Holo-[acyl-carrier-protein] synthase is the bacterial enzyme that attaches a phosphopantetheine arm to acyl carrier protein. The site considered here consisted of a helical surface, where hydrophobic side chains lay among charged ones, and a neighbouring loop.

Target sequence: MIKGIGTDLVEKRRIKNAISKFGDKFIEKVLTEKEKEEYQSKTSLHKKISFISNNFACKEATSKALGTGFTKGVSLKSIEVLREDNGSPYLNLLGAAKKRADQNGYEFFKLSISDTKEHSLAVVIGEGK

Starting minibinder, 63 residues: MTRVERAVIRAAESYIAHGLDLGDIEDTSIVILELIYGPLGATAEQIRAELERVKREREEARQ

Modelled complex:
Amino acid sequence: MIKGIGTDLVEKRRIKNAISKFGDKFIEKVLTEKEKEEYQSKTSLHKKISFISNNFACKEATSKALGTGFTKGVSLKSIEVLREDNGSPYLNLLGAAKKRADQNGYEFFKLSISDTKEHSLAVVIGEGK
Amino acid sequence: MTRVERAVIRAAESYIAHGLDLGDIEDTSIVILELIYGPLGATAEQIRAELERVKREREEARQ
Repeated sequence: MIKGIGTDLVEKRRIKNAISKFGDKFIEKVLTEKEKEEYQSKTSLHKKISFISNNFACKEATSKALGTGFTKGVSLKSIEVLREDNGSPYLNLLGAAKKRADQNGYEFFKLSISDTKEHSLAVVIGEGK
Repeated sequence: MTRVERAVIRAAESYIAHGLDLGDIEDTSIVILELIYGPLGATAEQIRAELERVKREREEARQ
């Protein structure tokens, strides 16, 4: 049964501006340690901006699929967006996000991320009993 | 309450629910809140103003 759906559209220019102004302080507030490892592996600024923008869109879409947004302790860092070897994204829910998902019968999530030069789009579907 | 007013209130609630300091509102926190709530119409200025309002309300309640 579909328990929740979230979508989000992020303008990459806003991510670029935040990185330009705040540097590592912005990165530290958005990305987990595992996500930072992949961020650091990107070879250009454009790839770094796209990576953060795509992950930000997915985190926000996930918070919407959970029905909370970023309330009740659900934070950007409690929603970790990782990649399989083939590049497919998947979620690792932590802390309040995991607790919320467990309490409300979410069993797994399906997600897709798409982007253009200017925008990131994420769609997240939470499923369970 | 308007859609924008609700978005500003939700932004402030998110800030507070994560235990962030009302006495030292970092610009990076405001930018992140604007990234999240800006599509709903909430501006950085409105979010900051709401946080300052909540700070003032709490200080008055202590007196």

The target's helices supplied Phe22, Phe26 and Phe56, along with Arg14, Lys29 and Glu60, and its loop ran from Thr68 to Ser75. The binder began with helix 1 against that loop and helix 2 across the helical surface. Each mutant was made from the best design so far, the current lead, and compared with it. Nothing was measured at the bench: all structures and effects on binding were computed predictions.

## Mutant 1: I32E and L35Y

With I32E and L35Y, predicted affinity fell far below that of the starting design. On binder helix 2, Ile32 had rested against the target's Phe26, Lys29 and Val30, and Leu35 against its Arg14, Ile15, Phe26 and Phe56. The mutant could not be placed reliably, so its contacts were unknown. A charge or a bulky ring might have disrupted this largely hydrophobic patch.

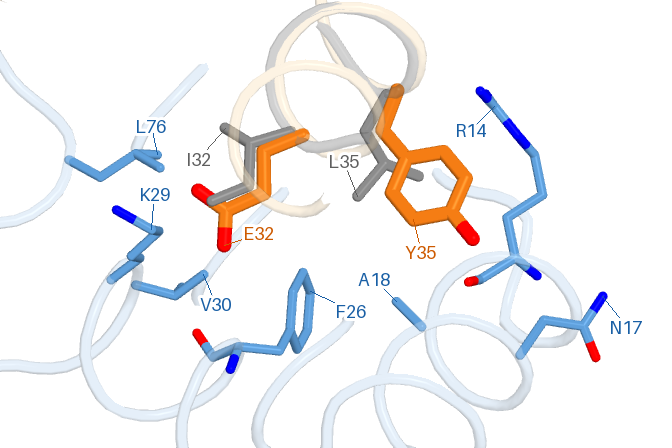
I32E and L35Y laid onto the earlier pose, with old side chains in gray, new ones in orange, and target residues, including Arg14, Phe26 and Lys29, in blue. The close-ups each come from a single predicted structure, whose polar contacts are dashed; the text goes by what most predictions agree on, which may be fewer bonds.

## Mutant 2: T28V

For T28V, the predicted outcome was a gain of affinity. Thr28 on binder helix 2 had touched the target's Phe22, Lys25 and Lys29; valine exchanged Lys25 for Phe26. Replacing a hydroxyl with a methyl at nearly constant size probably suited these aromatic neighbours. Helix 1 also gained packing against the target's Phe70 and Thr71, while losing a hydrogen bond to Val74. T28V was carried forward.

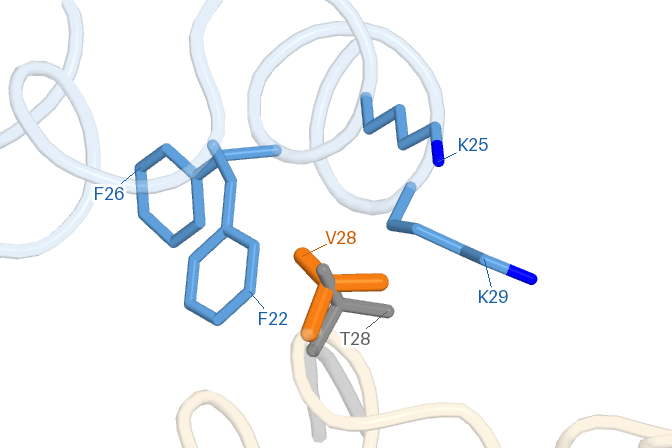
T28V beside target Phe22, Lys25, Phe26 and Lys29.

## Mutant 3: E26S, D27V and I32Q

Under E26S, D27V and I32Q, the modelled interface became much weaker. The binder adopted a different pose, in which its loop residue 26 traded a salt bridge with target Lys29 for a hydrogen bond to Arg14. Binder position 27 moved from the target's Phe22 to its Phe56, Glu60 and Phe70, and position 32 left the Phe26 patch for Ala18 and Phe22. No single substitution could be blamed for the rearrangement.

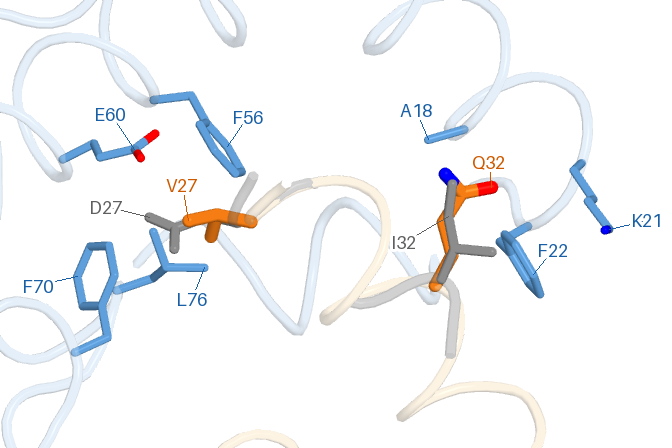
D27V and I32Q, with the old binder laid onto the new pose, near target Ala18, Phe22, Phe56 and Phe70.

## Mutant 4: V31Y

With V31Y, predicted affinity stayed about level with the current lead. Val31 on binder helix 2 had contacted target Phe22. Tyrosine kept that contact, reached the target's Ala18 and hydrogen-bonded to the backbone of its Arg14. There seemed to be room for a ring, but the added contacts brought no clear benefit, and the substitution was not kept.

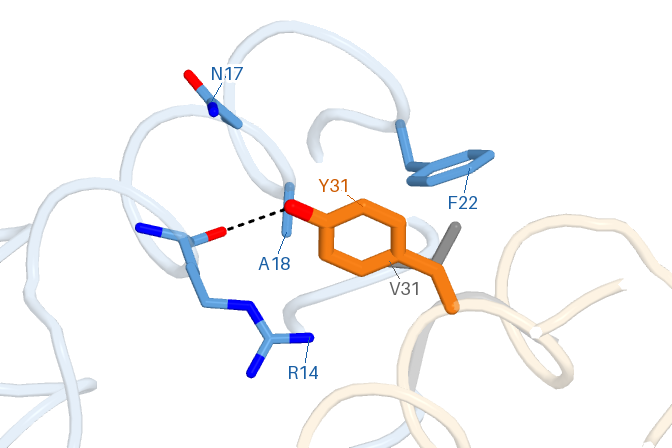
V31Y beside target Arg14, Asn17, Ala18 and Phe22.

## Mutant 5: I36F

For I36F, the prediction was a large loss of affinity. Ile36 on binder helix 2 had sat against the target's Phe56, Glu60 and Phe70, and phenylalanine retained these while adding Leu76. Elsewhere, contacts shifted, with binder Ile32 leaving target Val30. The contacts alone did not explain so large a loss; perhaps the rigid ring changed how the helix settled.

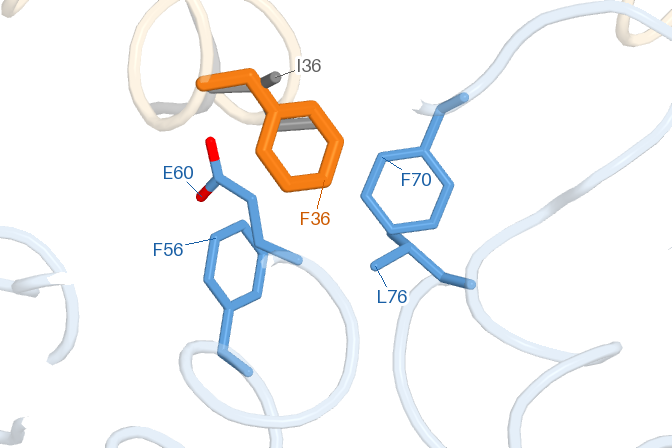
I36F among target Phe56, Glu60, Phe70 and Leu76.

## Mutant 6: H18N, S29D and V31Y

Under H18N, S29D and V31Y, the interface was predicted to strengthen. On binder helix 1, His18 had hydrogen-bonded to the backbone of target Leu76; the smaller asparagine bonded instead to the backbones of Phe70 and Val74. On helix 2, Ser29 had only grazed target Lys29, whereas aspartate formed a salt bridge with it, and binder Glu26 lost its own. Tyr31 again reached the target's Arg14 and Ala18, and now Lys21.

Because V31Y alone had been neutral, the loop hydrogen bonds or the new charge pair seemed likelier causes, though neither was isolated. All three substitutions entered the current lead.

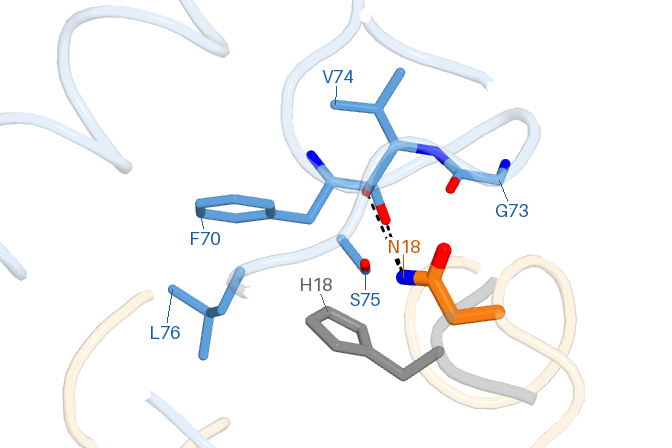
H18N beside target Phe70, Gly73, Val74, Ser75 and Leu76.

## Mutant 7: A17S and Y31V

With A17S and Y31V, computed affinity improved over the current lead. Ala17 on binder helix 1 had touched target Thr71; serine lay against Lys72 and hydrogen-bonded to its backbone. Back as valine, binder position 31 contacted only target Phe22. Binder Arg10 gained a hydrogen bond to the backbone of target Thr68, while Asn18 lost its bond to target Val74. A small hydroxyl plausibly suited the loop's accessible backbone, but serine was not tested alone. Both substitutions were carried forward.

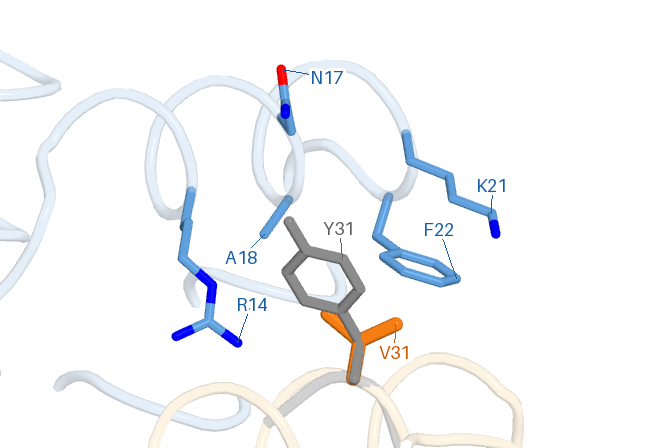
Y31V beside target Arg14, Ala18, Lys21 and Phe22.

## Mutant 8: V28T and L35M

For V28T with L35M, the predicted outcome was a loss of affinity. Binder Thr28 kept valine's partners and added target Lys25, and Met35 met the same target residues as leucine. Binder Glu34, however, lost its backbone hydrogen bond to target Arg14. Returning a hydroxyl to the aromatic patch probably cost something, given mutant 2, while the share due to the more flexible methionine remained unknown.

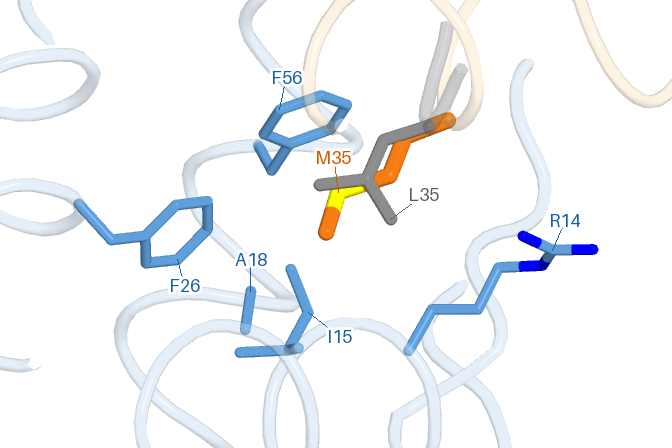
L35M among target Arg14, Ile15, Phe26 and Phe56.

## Mutant 9: L35K

Under L35K, the modelled interface became far weaker. Binder Leu35 had nestled among the target's Arg14, Ile15, Phe26 and Phe56. Lysine kept only Phe56 of these, touched the target's Val10 and formed salt bridges with its Asp8 and Glu60. The backbone bond from binder Glu34 to target Arg14 also disappeared. The new charge pairs apparently could not repay the lost hydrophobic packing and the cost of stripping water from lysine.

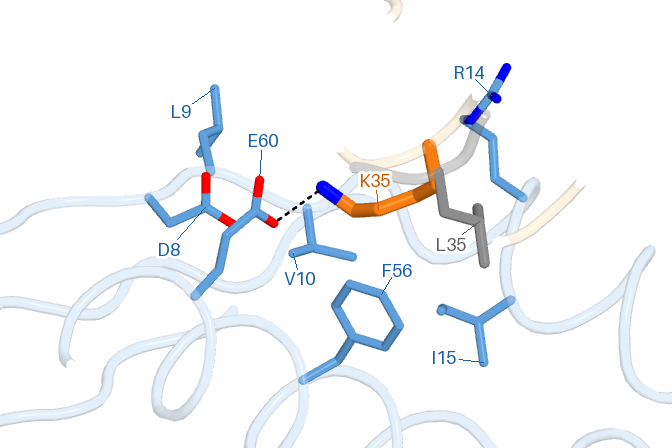
L35K among target Asp8, Val10, Arg14, Ile15, Phe56 and Glu60.

## Mutant 10: E13D and I32M

With E13D and I32M, predicted affinity diminished relative to the current lead. Either acid at position 13 of binder helix 1 merely brushed target Thr71. On helix 2, Met32 kept the target's Phe26 and Lys29 but exchanged Val30 for Leu76, and binder Asp29 lost its packing against that lysine. Branched isoleucine may have fitted the patch better, although an effect of aspartate, a poor helix former, could not be excluded.

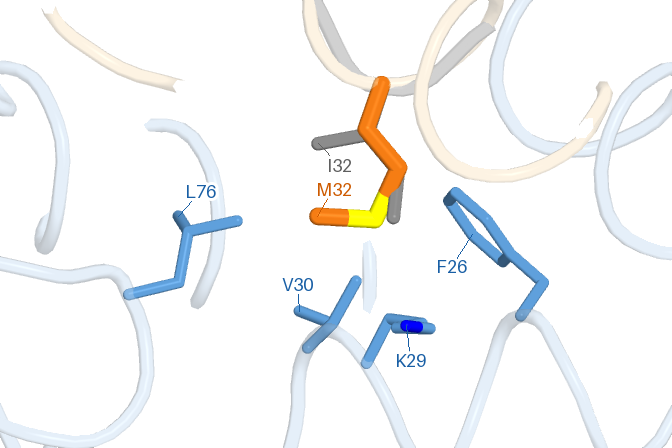
I32M beside target Phe26, Lys29, Val30 and Leu76.

## Mutant 11: S17A, V28T and I36M

For S17A, V28T and I36M together, the computed result was a large loss of affinity. Binder Ala17 gave up the hydrogen bond to target Lys72, and Arg10 its bond to target Thr68. Binder Thr28 again put a polar group by the target's Phe22 and Phe26, while Met36 added target Leu76 to isoleucine's partners. Two substitutions undid changes from earlier improved designs, which plausibly contributed.

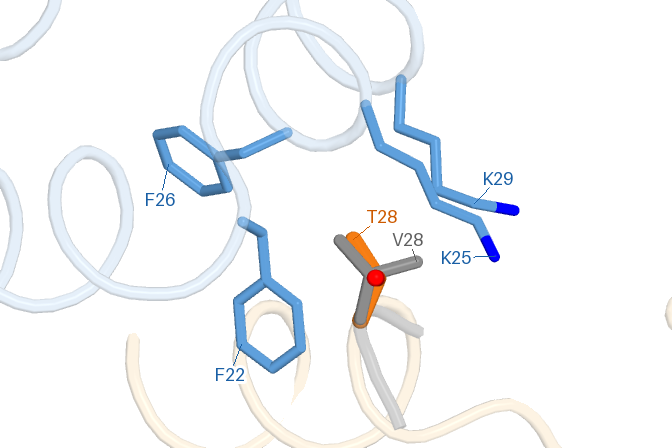
V28T beside target Phe22, Lys25, Phe26 and Lys29.

## Mutant 12: I36M

Under I36M alone, the predicted interface became neither clearly stronger nor weaker. Binder Met36 kept the target's Glu60 and Phe70 and exchanged Phe56 for Leu76. A flexible chain could apparently adapt where the phenylalanine ring had not. This also pointed to S17A and V28T, or the combination with them, as the trouble in mutant 11. The current lead kept Ile36.

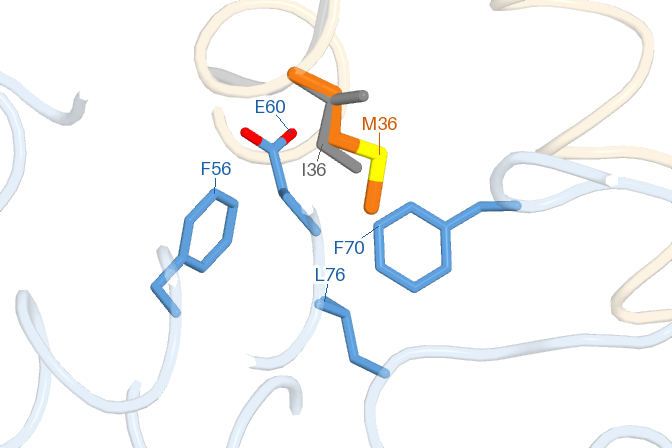
I36M among target Phe56, Glu60, Phe70 and Leu76.

## Mutant 13: S17F and E26I

With S17F and E26I, expected affinity dropped far below the current lead. Binder Phe17 leaned on target Thr71 but lacked serine's hydrogen bond to Lys72. In the binder's loop, Ile26 could not keep the salt bridge that Glu26 had by then regained with target Lys29. Each substitution removed a polar interaction, and either or both could have mattered.

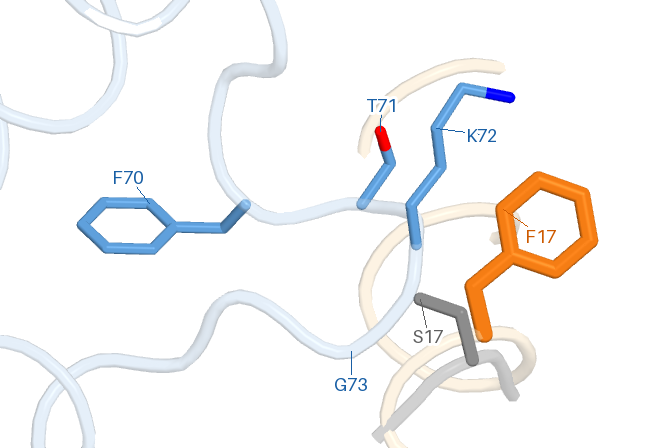
S17F beside target Phe70, Thr71, Lys72 and Gly73.

## Mutant 14: E34P and L35Q

For E34P with L35Q, the predicted outcome was a severe loss of affinity. Binder Glu34 had bonded through its backbone to target Arg14, next to the hydrophobic seat of Leu35, but no dependable arrangement emerged for the mutant. Proline may have distorted helix 2, and glutamine's polar amide was probably a poor match for the target's Ile15, Phe26 and Phe56.

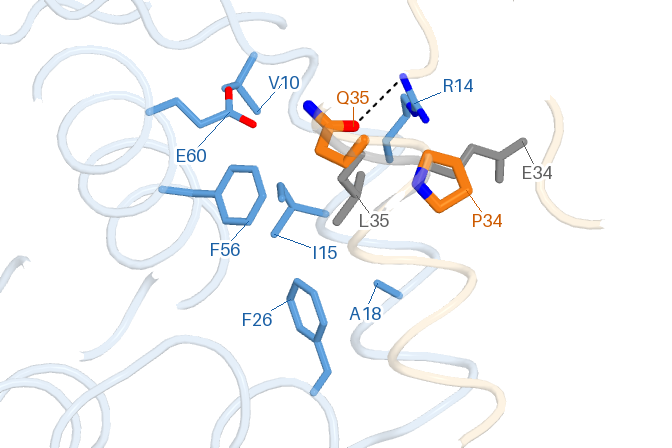
E34P and L35Q with target Arg14, Ile15, Phe26 and Phe56.

## Mutant 15: R10T

Under R10T, the modelled interface remained about as strong as before. Arg10 on binder helix 1 had hydrogen-bonded to the backbone of target Thr68, whereas the shorter threonine scarcely reached Thr71. That bond appeared dispensable, perhaps because fixing a long, flexible arginine in place offset its benefit. The current lead was unchanged.

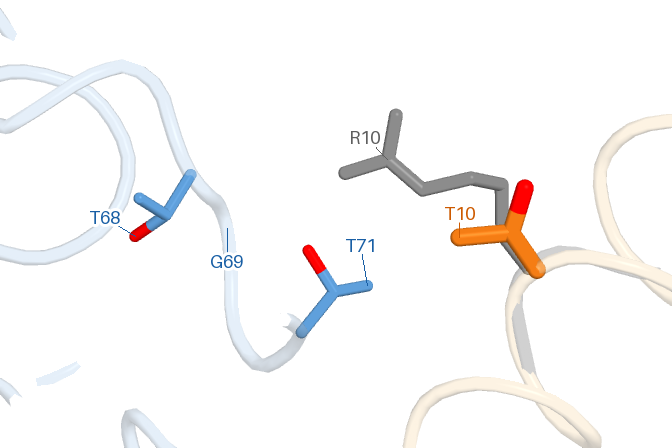
R10T near target Thr68, Gly69 and Thr71.

## Mutant 16: I9A

With I9A, the current lead's predicted affinity was essentially retained. Neither side chain at this position of binder helix 1 made lasting contact with the target, which probably explained the tolerance. Contacts with the target loop shifted without evident net effect, and Ile9 stayed.

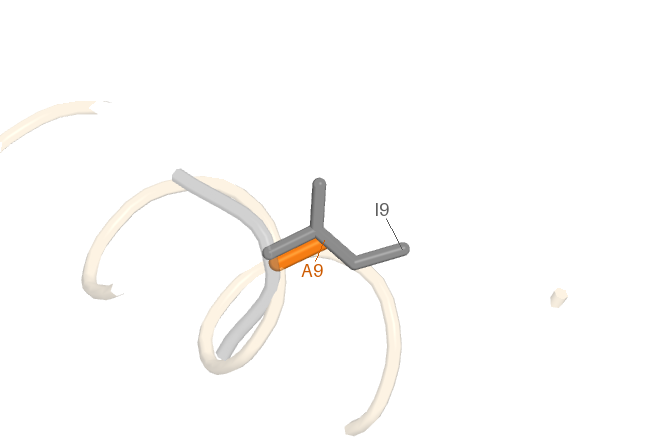
I9A, with no target residue close enough to be drawn.

## Mutant 17: D27E

For D27E, the prediction was no appreciable change in affinity. Asp27 on binder helix 2 had lain against target Phe22; the longer glutamate did likewise and added a salt bridge with target Lys21. Charge pairs at an interface's edge compete with water and often yield little, as may have happened here. The substitution was not adopted.

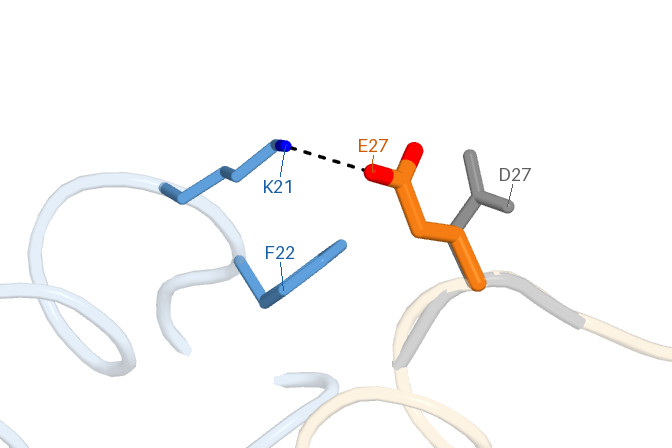
D27E beside target Lys21 and Phe22.

## Mutant 18: E34Q and Y37L

Under E34Q and Y37L, the computed interface weakened greatly. On binder helix 2, Gln34 no longer made the backbone hydrogen bond to target Arg14, and Leu37 lost tyrosine's glancing contact with target Phe70. Helix 1 changed partners too, its Ser14 bonding to the backbone of target Gly73 instead of Phe70. The original residues may have helped to position the helices, though their roles were not separated.

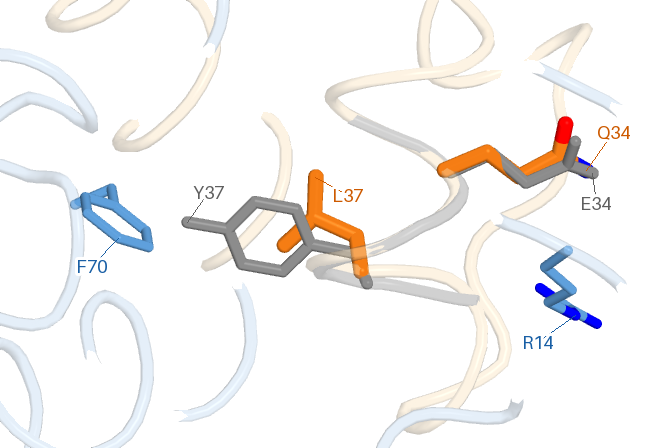
E34Q and Y37L near target Arg14 and Phe70.

## Mutant 19: E13V

With E13V, predicted affinity fell far short of the current lead. Binder Glu13 had only skimmed target Thr71, and valine made no consistent contact, so direct interactions did not explain the loss. Elsewhere on helix 1, Ser14 let go of target Phe70 and Arg10 of target Thr68, while Tyr15 engaged the target's Phe70, Ser75 and Leu76. This suggested that the helix had settled differently against the loop.

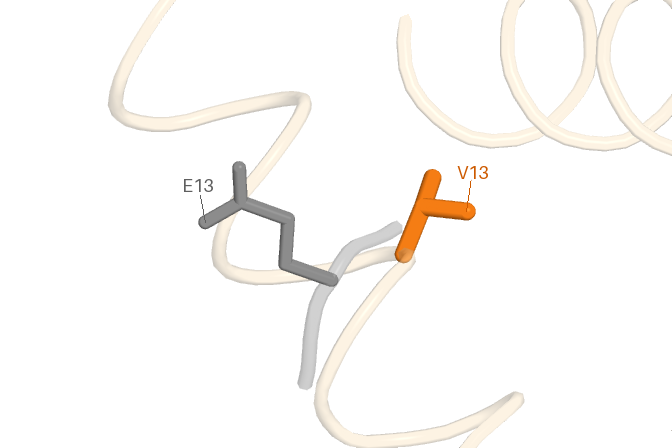
E13V, with the old binder laid onto the new pose and no target residue close enough to be drawn.

## What the predictions favored

The best design overall was mutant 7, whose predicted affinity far exceeded that of the start. It carried A17S, H18N, T28V and S29D, with position 31 back at valine.

Final sequence: MTRVERAVIRAAESYISNGLDLGDIEDVDIVILELIYGPLGATAEQIRAELERVKREREEARQ

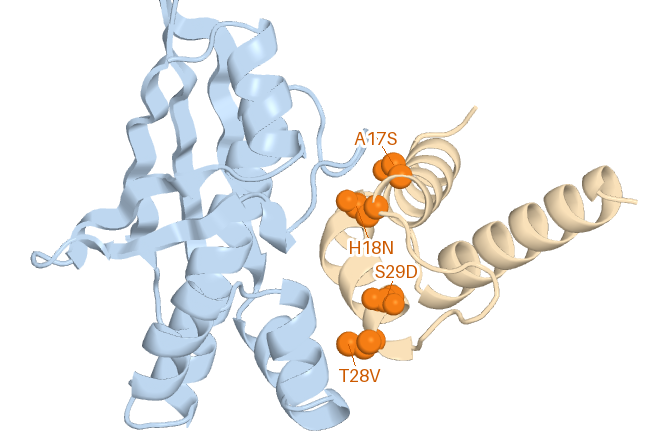
The whole final complex, with the target in pale blue, the binder in pale orange and the side chains from A17S, H18N, T28V and S29D as orange spheres.

The predictions favored an aliphatic face on binder helix 2, with Val28, Ile32, Leu35 and Ile36 covering the target's Phe22, Phe26, Phe56 and Phe70. Single substitutions supported valine over threonine at 28, leucine over lysine at 35, and isoleucine or methionine over phenylalanine at 36. Support for Ile32 came only from combined substitutions, and position 31 accepted valine or tyrosine.

Around that core, the favored designs placed small polar binder residues, Ser14, Ser17 and Asn18, along the target loop, with the serines bonding to its backbone. They also set the binder's acidic Glu26 and Asp29 beside target Lys29, although none of these polar residues was tested alone. Binder positions 9, 10 and 27 tolerated the single substitutions tried.

The predictions argued against charge or polarity in the hydrophobic face, even where new salt bridges formed, and against a ring at binder position 36. They also favored keeping the binder's Glu13, Glu34 and Tyr37, whose side chains touched the target little but may have helped to hold the helices in place.